# Antibody Fv variants against RQC P-site tRNA stabilizing factor

Target sequence: MNKGIFKQNEICYNQTMRLDKFLKVSRLIKRRPVAKEVADKGRIKINGKLAKSSSDVKFNDTIEIRFGNKIVEVRVAELKEFTRKEDADKMYEMISETRITEEVE

Starting Fv, with heavy (HC) and light (LC) chains each numbered sequentially: VH: EVQLVQSGAEVKKPGSSVKVSCKASGGTSSLGALSWVRQAPGQGLEWMGVIIGPRGTTNYAQKFQGRVTITADESTSTAYMELSSLRSEDTAVYYCARKVVGYNRLGSWGQGTLVTVSS VL: NFMLTQPHSVSESPGKTVTISCTRSSGSIDSNHVQWYQQRPGSAPTTVIYENSNRPSGVPDRFSGSIDSSSNSASLTISGLKTEDEADYYCQSMDYSVYAGVFGGGTKLTVL

All structures and binding effects described here were computed rather than measured.

## 1. HC 52 and LC 56

HC Ile52 to Leu with LC Pro56 to Glu was predicted to render the binder stickier toward the target. In CDR-H2, leucine rested against target Ile95 as isoleucine had, while nearby HC Arg55 gained contact with target Glu93. LC 56 had no lasting contact either way. Leucine's different branching may have helped the loop settle, but neither replacement was isolated. Both entered the template, the best design so far.

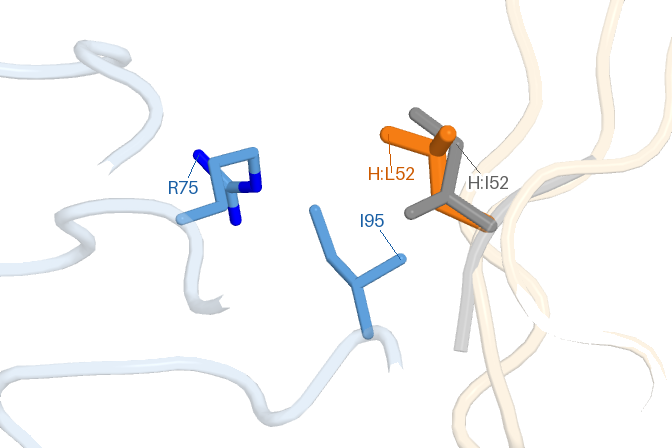
HC Ile52 to Leu, with the old binder overlaid on the new pose, the old side chain gray, the new one orange, and target Arg75 and Ile95 blue. Throughout, dashed lines are the polar contacts of just the one model drawn; the text counts only contacts that most of the models share.

## 2. HC 101 and LC 98

HC Val101 to Ile with LC Val98 to Trp made predicted binding weaker. HC Val101 had fitted against target Ile71, whereas isoleucine only grazed that area. The tryptophan reached target Asn60, but the binder moved, losing the salt bridge from LC Glu51 to target Lys45. The added bulk apparently cost more than it returned.

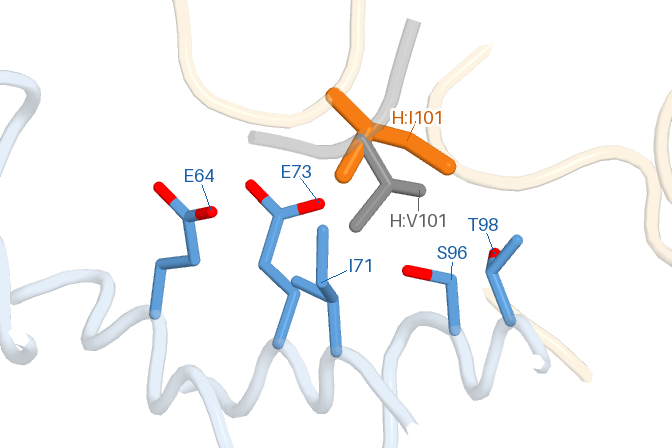
HC Val101 to Ile beside target Ile71, Glu73, Ser96 and Thr98.

## 3. HC 52, HC 101 and LC 31

If tested, HC Leu52 to Tyr, HC Val101 to Lys and LC Ser31 to Glu were together expected to come out far behind the template. The complex could not be modelled reliably. The leucine and valine had covered target Ile95 and Ile71, so a large polar ring and a charge plausibly suited those hydrophobic spots poorly.

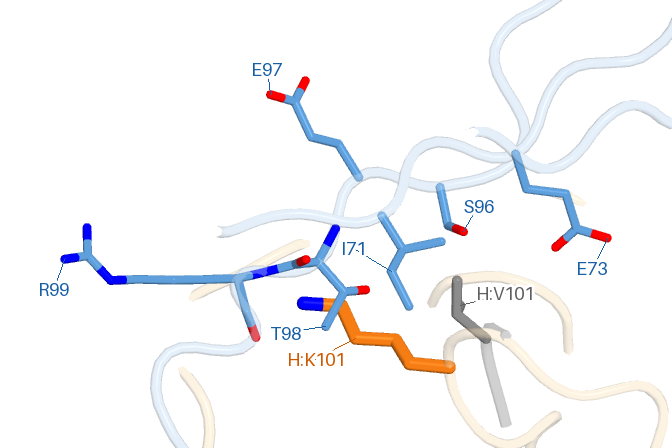
HC Val101 to Lys, overlaid on the earlier pose, near target Ile71, Glu73 and Thr98.

## 4. HC 32 and HC 59

The variant with HC Gly32 to Phe and HC Asn59 to Gln was computed to be strongly affinity-lowering. Its placement on the target was uncertain. The glycine in CDR-H1 had skimmed target Ile95 and Ser96, where there may have been no room for a ring; the asparagine had held no regular contact.

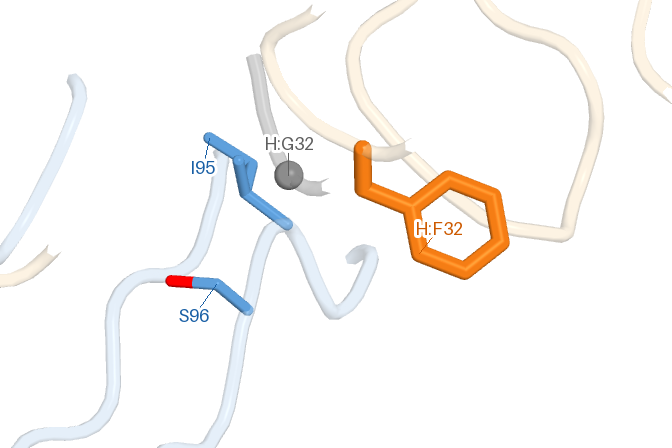
HC Gly32 to Phe beside target Ile95 and Ser96.

## 5. HC 33, HC 55 and HC 104

With HC Ala33 to Ile, HC Arg55 to Met and HC Asn104 to Leu, predicted binding went down sharply. The original residues had met target Ile95, Glu93 and Gly48, respectively. No dependable structure emerged, leaving several possible causes: crowding at the isoleucine, loss of a positive charge beside the glutamate, or loss of a hydrogen bond to the glycine's backbone.

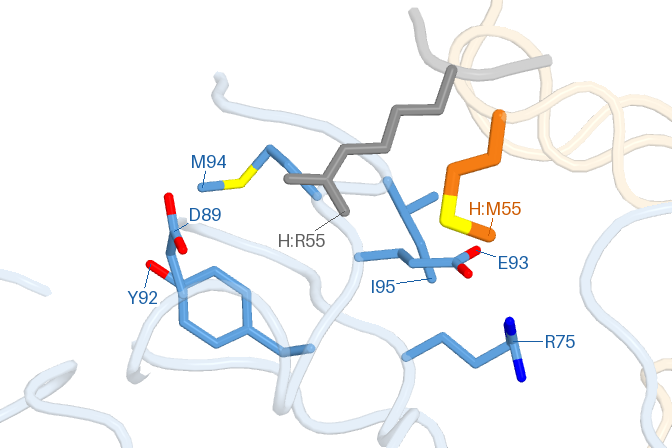
HC Arg55 to Met near target Asp89, Glu93 and Met94.

## 6. HC 53 and HC 104

HC Gly53 to Gln with HC Asn104 to Thr rendered the modelled binder far less sticky. No clear binding orientation remained. The glycine had lain beside target Met94 and Ile95, where a side chain could have crowded or distorted CDR-H2. The asparagine that hydrogen-bonded to target Gly48 was also gone, so the cause stayed open.

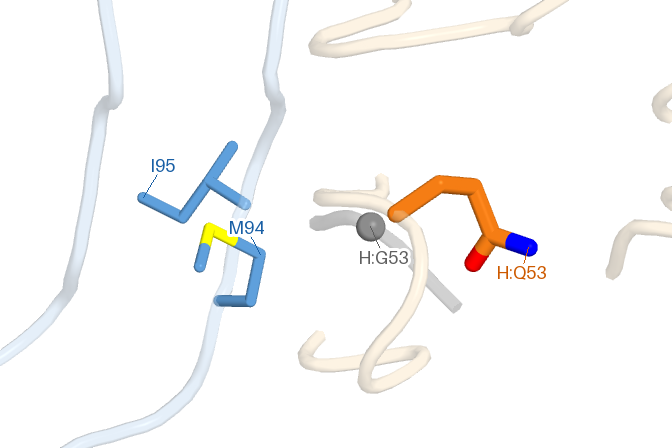
HC Gly53 to Gln, overlaid on the earlier pose, beside target Met94 and Ile95.

## 7. HC 53 and LC 96

HC Gly53 to Ser with LC Tyr96 to His made computed binding much weaker. The new contacts could not be assigned. The tyrosine in CDR-L3 had spanned target Asn47, Gly48 and Thr62, which the smaller histidine may have covered poorly. Even serine may also have been too large for HC 53.

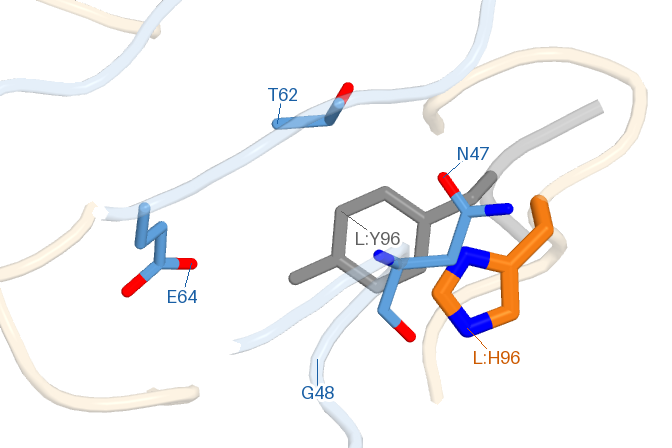
LC Tyr96 to His, overlaid on the earlier pose, near target Asn47, Gly48 and Thr62.

## 8. HC 102, LC 30 and LC 51

HC Gly102 to Asn, LC Asp30 to Gln and LC Glu51 to Gln were together expected to finish far behind the template. The variant lacked a trustworthy bound model. The backbone of HC Gly102 had hydrogen-bonded to target Lys45 and Glu64, and LC Glu51 had paired with the same lysine. LC Asp30 had made a backbone hydrogen bond with target Lys49. Removing two negative charges near lysines while restricting CDR-H3 probably disrupted this polar patch.

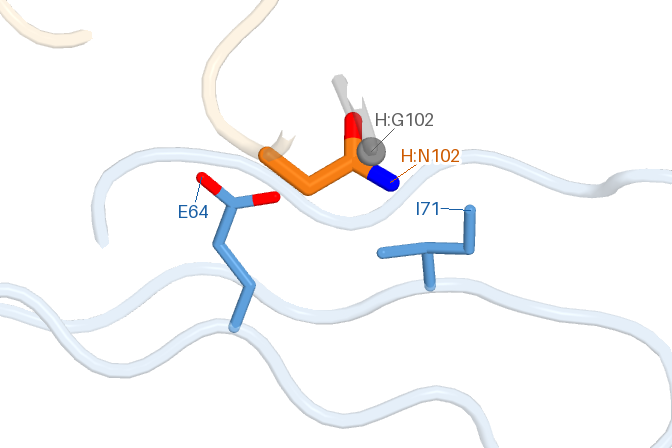
HC Gly102 to Asn, overlaid on the earlier pose, near target Glu64 and Ile71.

## 9. HC 54 and LC 31

The variant with HC Pro54 to Ile and LC Ser31 to Asp was predicted to be affinity-lowering. Its bound arrangement was unresolved. The proline had only brushed target Met94 and Ile95, and the serine target Lys49, so contacts explained little. Proline may have mattered for the shape of CDR-H2.

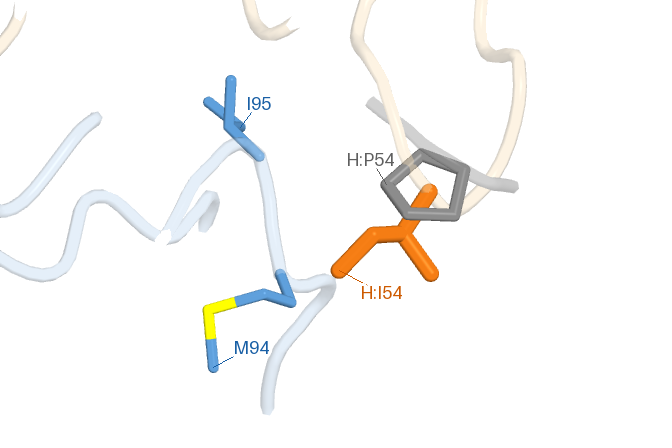
HC Pro54 to Ile, overlaid on the earlier pose, beside target Met94 and Ile95.

## 10. HC 102, LC 30 and LC 99

With HC Gly102 to Ser, LC Asp30 to Gly and LC Tyr99 to Ala, computed binding fell steeply. No convincing complex formed in the model. Alanine removed a side chain that had leaned on target Thr62 and hydrogen-bonded to target Glu73. The other replacements altered flexibility at two sites of backbone hydrogen bonding, possibly compounding the loss.

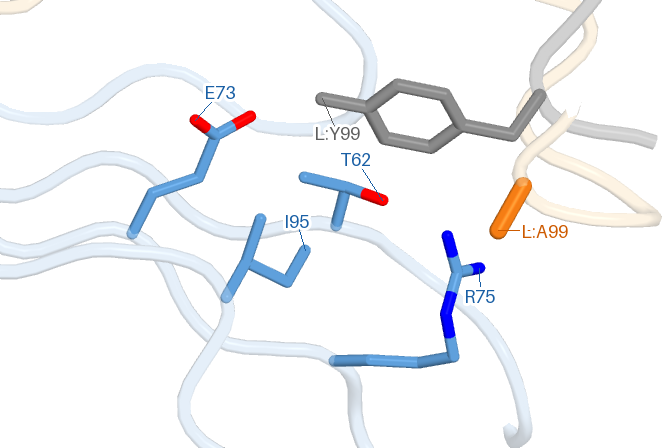
LC Tyr99 to Ala near target Thr62, Glu73, Arg75 and Ile95.

## 11. HC 103 and LC 30

HC Tyr103 to Gly with LC Asp30 to Glu was predicted to make the binder stickier. The tyrosine had made only glancing contact with target Lys45 and Glu64, and glycine made none that lasted. LC Glu30 preserved both the charge and the backbone hydrogen bond with target Lys49. Elsewhere, HC Asn59 reached target Phe6 and HC Val101 reached target Glu73, while HC Asn104 loosened from target Gly48. Shedding an underused ring may have let CDR-H3 settle, although the glutamate could also have contributed. Both replacements joined the template.

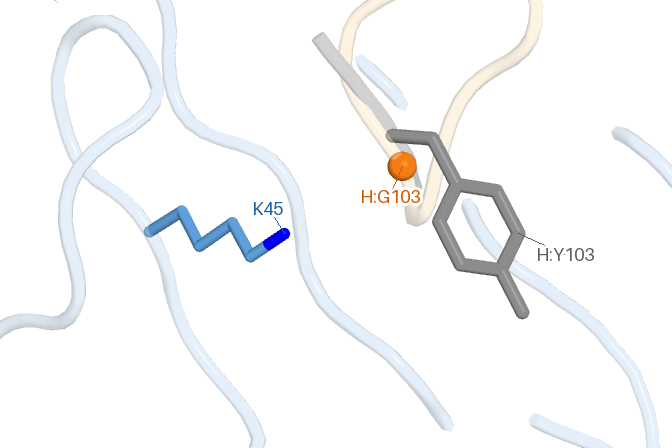
HC Tyr103 to Gly near target Lys45.

## 12. HC 103 and LC 96

HC Gly103 to Ile with LC Tyr96 to Phe made modelled binding weaker. Isoleucine found no stable partner, and phenylalanine kept the ring's contacts with target Asn47, Gly48 and Thr62. The losses lay elsewhere: HC Val101 left target Glu73, and LC His33 lost its hydrogen bond to the backbone of target Gly48. A stiffer CDR-H3 or the missing hydroxyl may have acted indirectly.

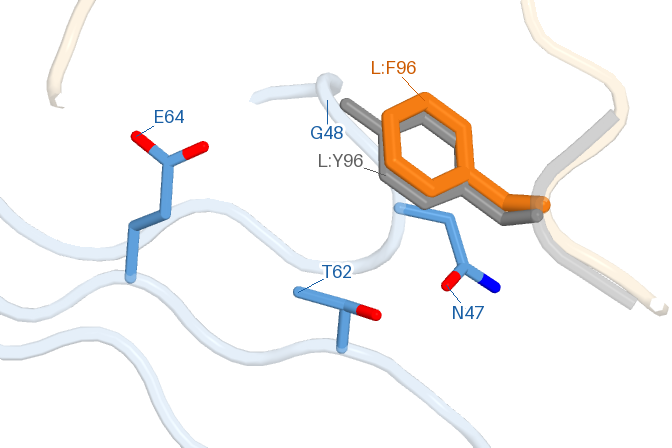
LC Tyr96 to Phe beside target Asn47, Gly48, Thr62 and Glu64.

## 13. LC 98 and LC 99

LC Val98 to Met with LC Tyr99 to Lys was expected to trail the template by a wide margin. The binder could not be positioned with confidence. The valine had grazed target Phe6, while the tyrosine had pressed against it and hydrogen-bonded to target Glu73. Lysine could in principle pair with that glutamate, but probably could not substitute for the aromatic surface.

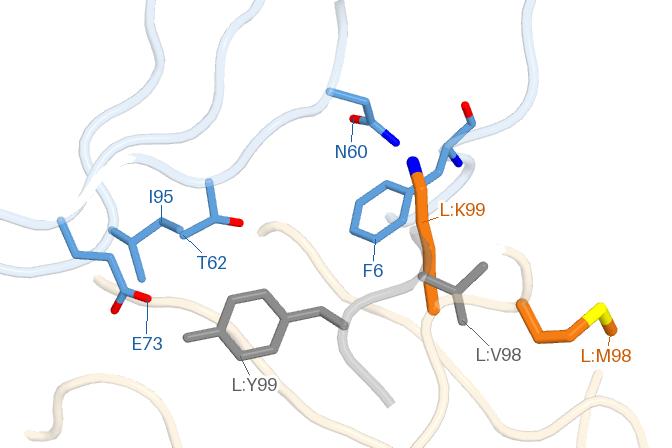
LC Tyr99 to Lys and LC Val98 to Met, overlaid on the earlier pose, near target Phe6, Asn60 and Glu73.

## 14. LC 96 and LC 98

The variant with LC Tyr96 to Arg and LC Val98 to Glu was computed to lower affinity greatly. Arginine kept target Asn47 but gave up target Gly48 and Thr62, and the glutamate found no lasting partner. New contacts appeared elsewhere, but the salt bridges from HC Lys99 to target Glu64 and from LC Glu51 to target Lys45 broke. Flexible, charged side chains seemed a poor exchange for this loop's packing surface.

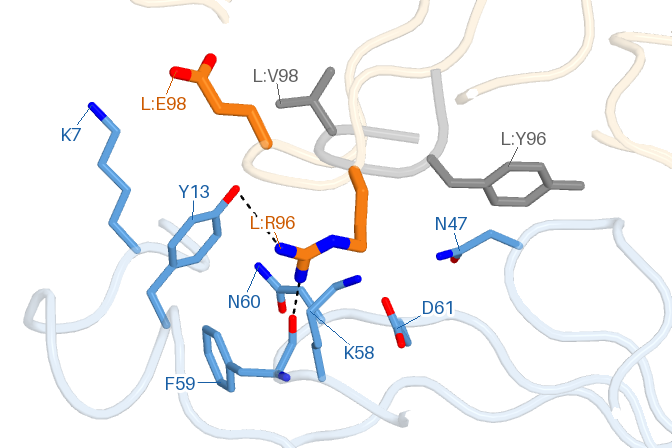
LC Tyr96 to Arg and LC Val98 to Glu near target Tyr13, Asn47 and Asn60.

## 15. HC 58 and LC 33

With HC Thr58 to Tyr and LC His33 to Gln, predicted binding stayed about the same. Where threonine had brushed target Ile5, tyrosine lay against target Asn2 and formed backbone-to-backbone hydrogen bonds with target Gly4 and Phe6. Glutamine, however, lost the histidine's hydrogen bond to target Gly48 and its contact with target Lys49. Gain and loss may have cancelled, and neither replacement was kept.

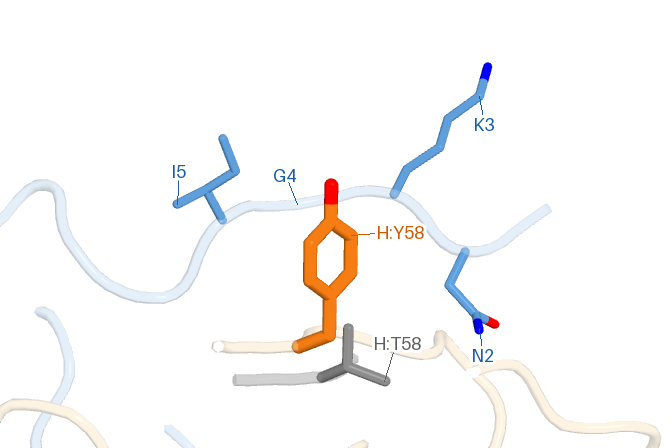
HC Thr58 to Tyr beside target Asn2, Lys3, Gly4 and Ile5.

## 16. LC 96 and LC 97

LC Tyr96 to Pro with LC Ser97 to Met rendered the binder much less sticky in the prediction. Proline abandoned the tyrosine's patch at target Asn47, Gly48 and Thr62, and methionine made only faint contacts around target Asn60. The binder repositioned, separating HC Asn59 from target Phe6. Losing the ring and constraining the CDR-L3 backbone were both plausible causes.

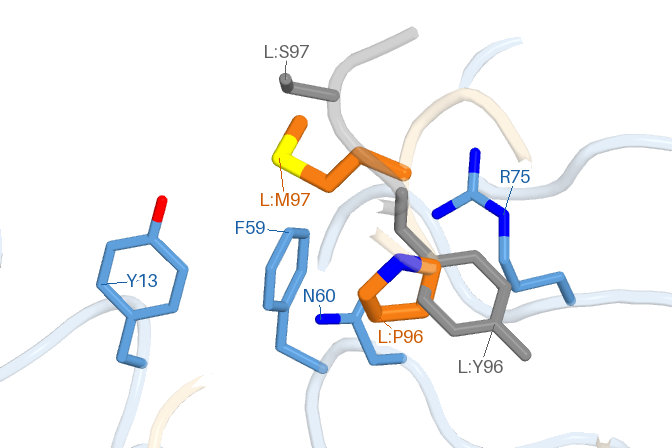
LC Tyr96 to Pro and LC Ser97 to Met, with the old binder overlaid on the new pose, near target Phe59, Asn60 and Arg75.

## 17. HC 104, LC 99 and LC 101

HC Asn104 to Thr, LC Tyr99 to Phe and LC Gly101 to Met together made predicted binding stronger. Phenylalanine gave up the hydrogen bond to target Glu73, kept target Phe6, and added packing against target Asn60 and Arg75. Threonine lightly touched target Asn47 and Gly48, and methionine had no persistent contact.

The binder shifted, bringing HC Pro54 onto target Met94 and HC Thr57 onto target Glu93, with losses that included the salt bridge from HC Lys99 to target Glu64. Removing the hydroxyl may have freed the ring to adopt a better fit, though its share was not isolated. All three replacements entered the template. The tolerance of threonine here suggested that HC Gln53 had been the larger problem in variant 6.

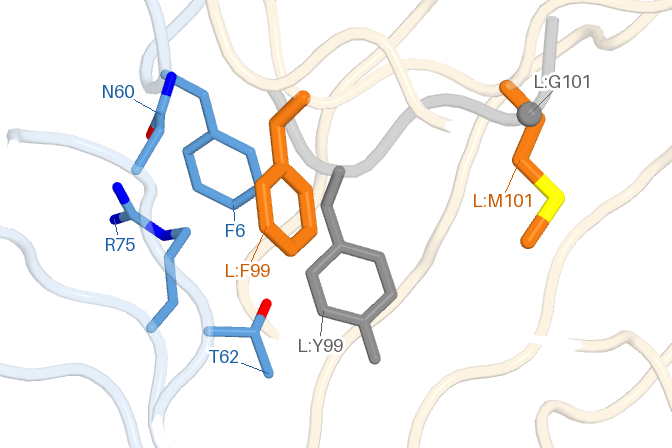
LC Tyr99 to Phe and LC Gly101 to Met, with the old binder overlaid on the new pose, and target Phe6, Asn60, Thr62 and Arg75.

## 18. HC 55, LC 97 and LC 99

HC Arg55 to Leu, LC Ser97 to Glu and LC Phe99 to Tyr were together expected to come out far behind the template. The arginine had formed salt bridges with target Asp89 and Glu93; leucine could not, and lay against target Ser96 instead. Glutamate lost the serine's contact with target Tyr13. Tyrosine regained its hydrogen bond to target Glu73, but the binder moved, and HC Pro54 and HC Thr57 lost their packing. The missing positive charge and the restored hydroxyl could each have disfavored the template's orientation.

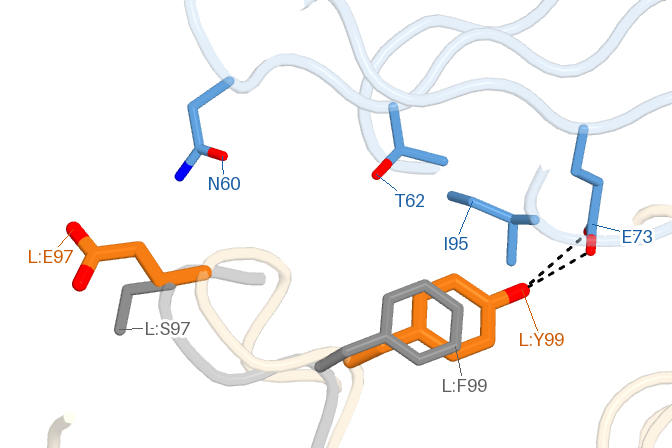
LC Phe99 to Tyr and LC Ser97 to Glu, with the old binder overlaid on the new pose, near target Asn60, Glu73 and Ile95.

## The best design and what the predictions favored

Variant 17 was the best overall, with a confidently modelled interface and far stronger predicted binding than the start. It carried HC Leu52, Gly103 and Thr104, and LC Glu30, Glu56, Phe99 and Met101.

Its sequence: VH: EVQLVQSGAEVKKPGSSVKVSCKASGGTSSLGALSWVRQAPGQGLEWMGVILGPRGTTNYAQKFQGRVTITADESTSTAYMELSSLRSEDTAVYYCARKVVGGTRLGSWGQGTLVTVSS VL: NFMLTQPHSVSESPGKTVTISCTRSSGSIESNHVQWYQQRPGSAPTTVIYENSNRESGVPDRFSGSIDSSSNSASLTISGLKTEDEADYYCQSMDYSVFAMVFGGGTKLTVL

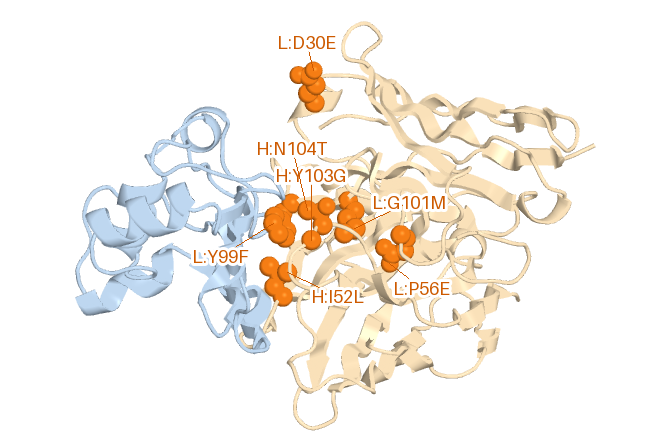
The whole final complex, with the target pale blue, the binder pale orange, and side chains that differ from the start as orange spheres.

Because replacements always came in groups, preferences at single positions remained inferences. On the target's strands, the predictions favored modest aliphatic side chains: HC Leu52 against target Ile95, and HC Val101 against target Ile71 and Thr98. Positive charges complemented the nearby acids, with HC Arg55 at target Asp89 and Glu93, and HC Lys99 at target Glu73.

In CDR-L3 they favored aromatic rings, with LC Tyr96 at target Asn47 and LC Phe99 among target Phe6, Asn60 and Arg75. The target loop at Gly48 and Lys49 was held by LC His33 packing and by backbone hydrogen bonds involving LC Glu30 and Ser31.

The predictions also favored keeping the HC loops compact, with glycine at 32, 53, 102 and 103, alanine at 33 and proline at 54. They argued against adding bulk at those positions, putting charges in place of the aliphatic or aromatic contacts, and removing the positive charge at HC 55.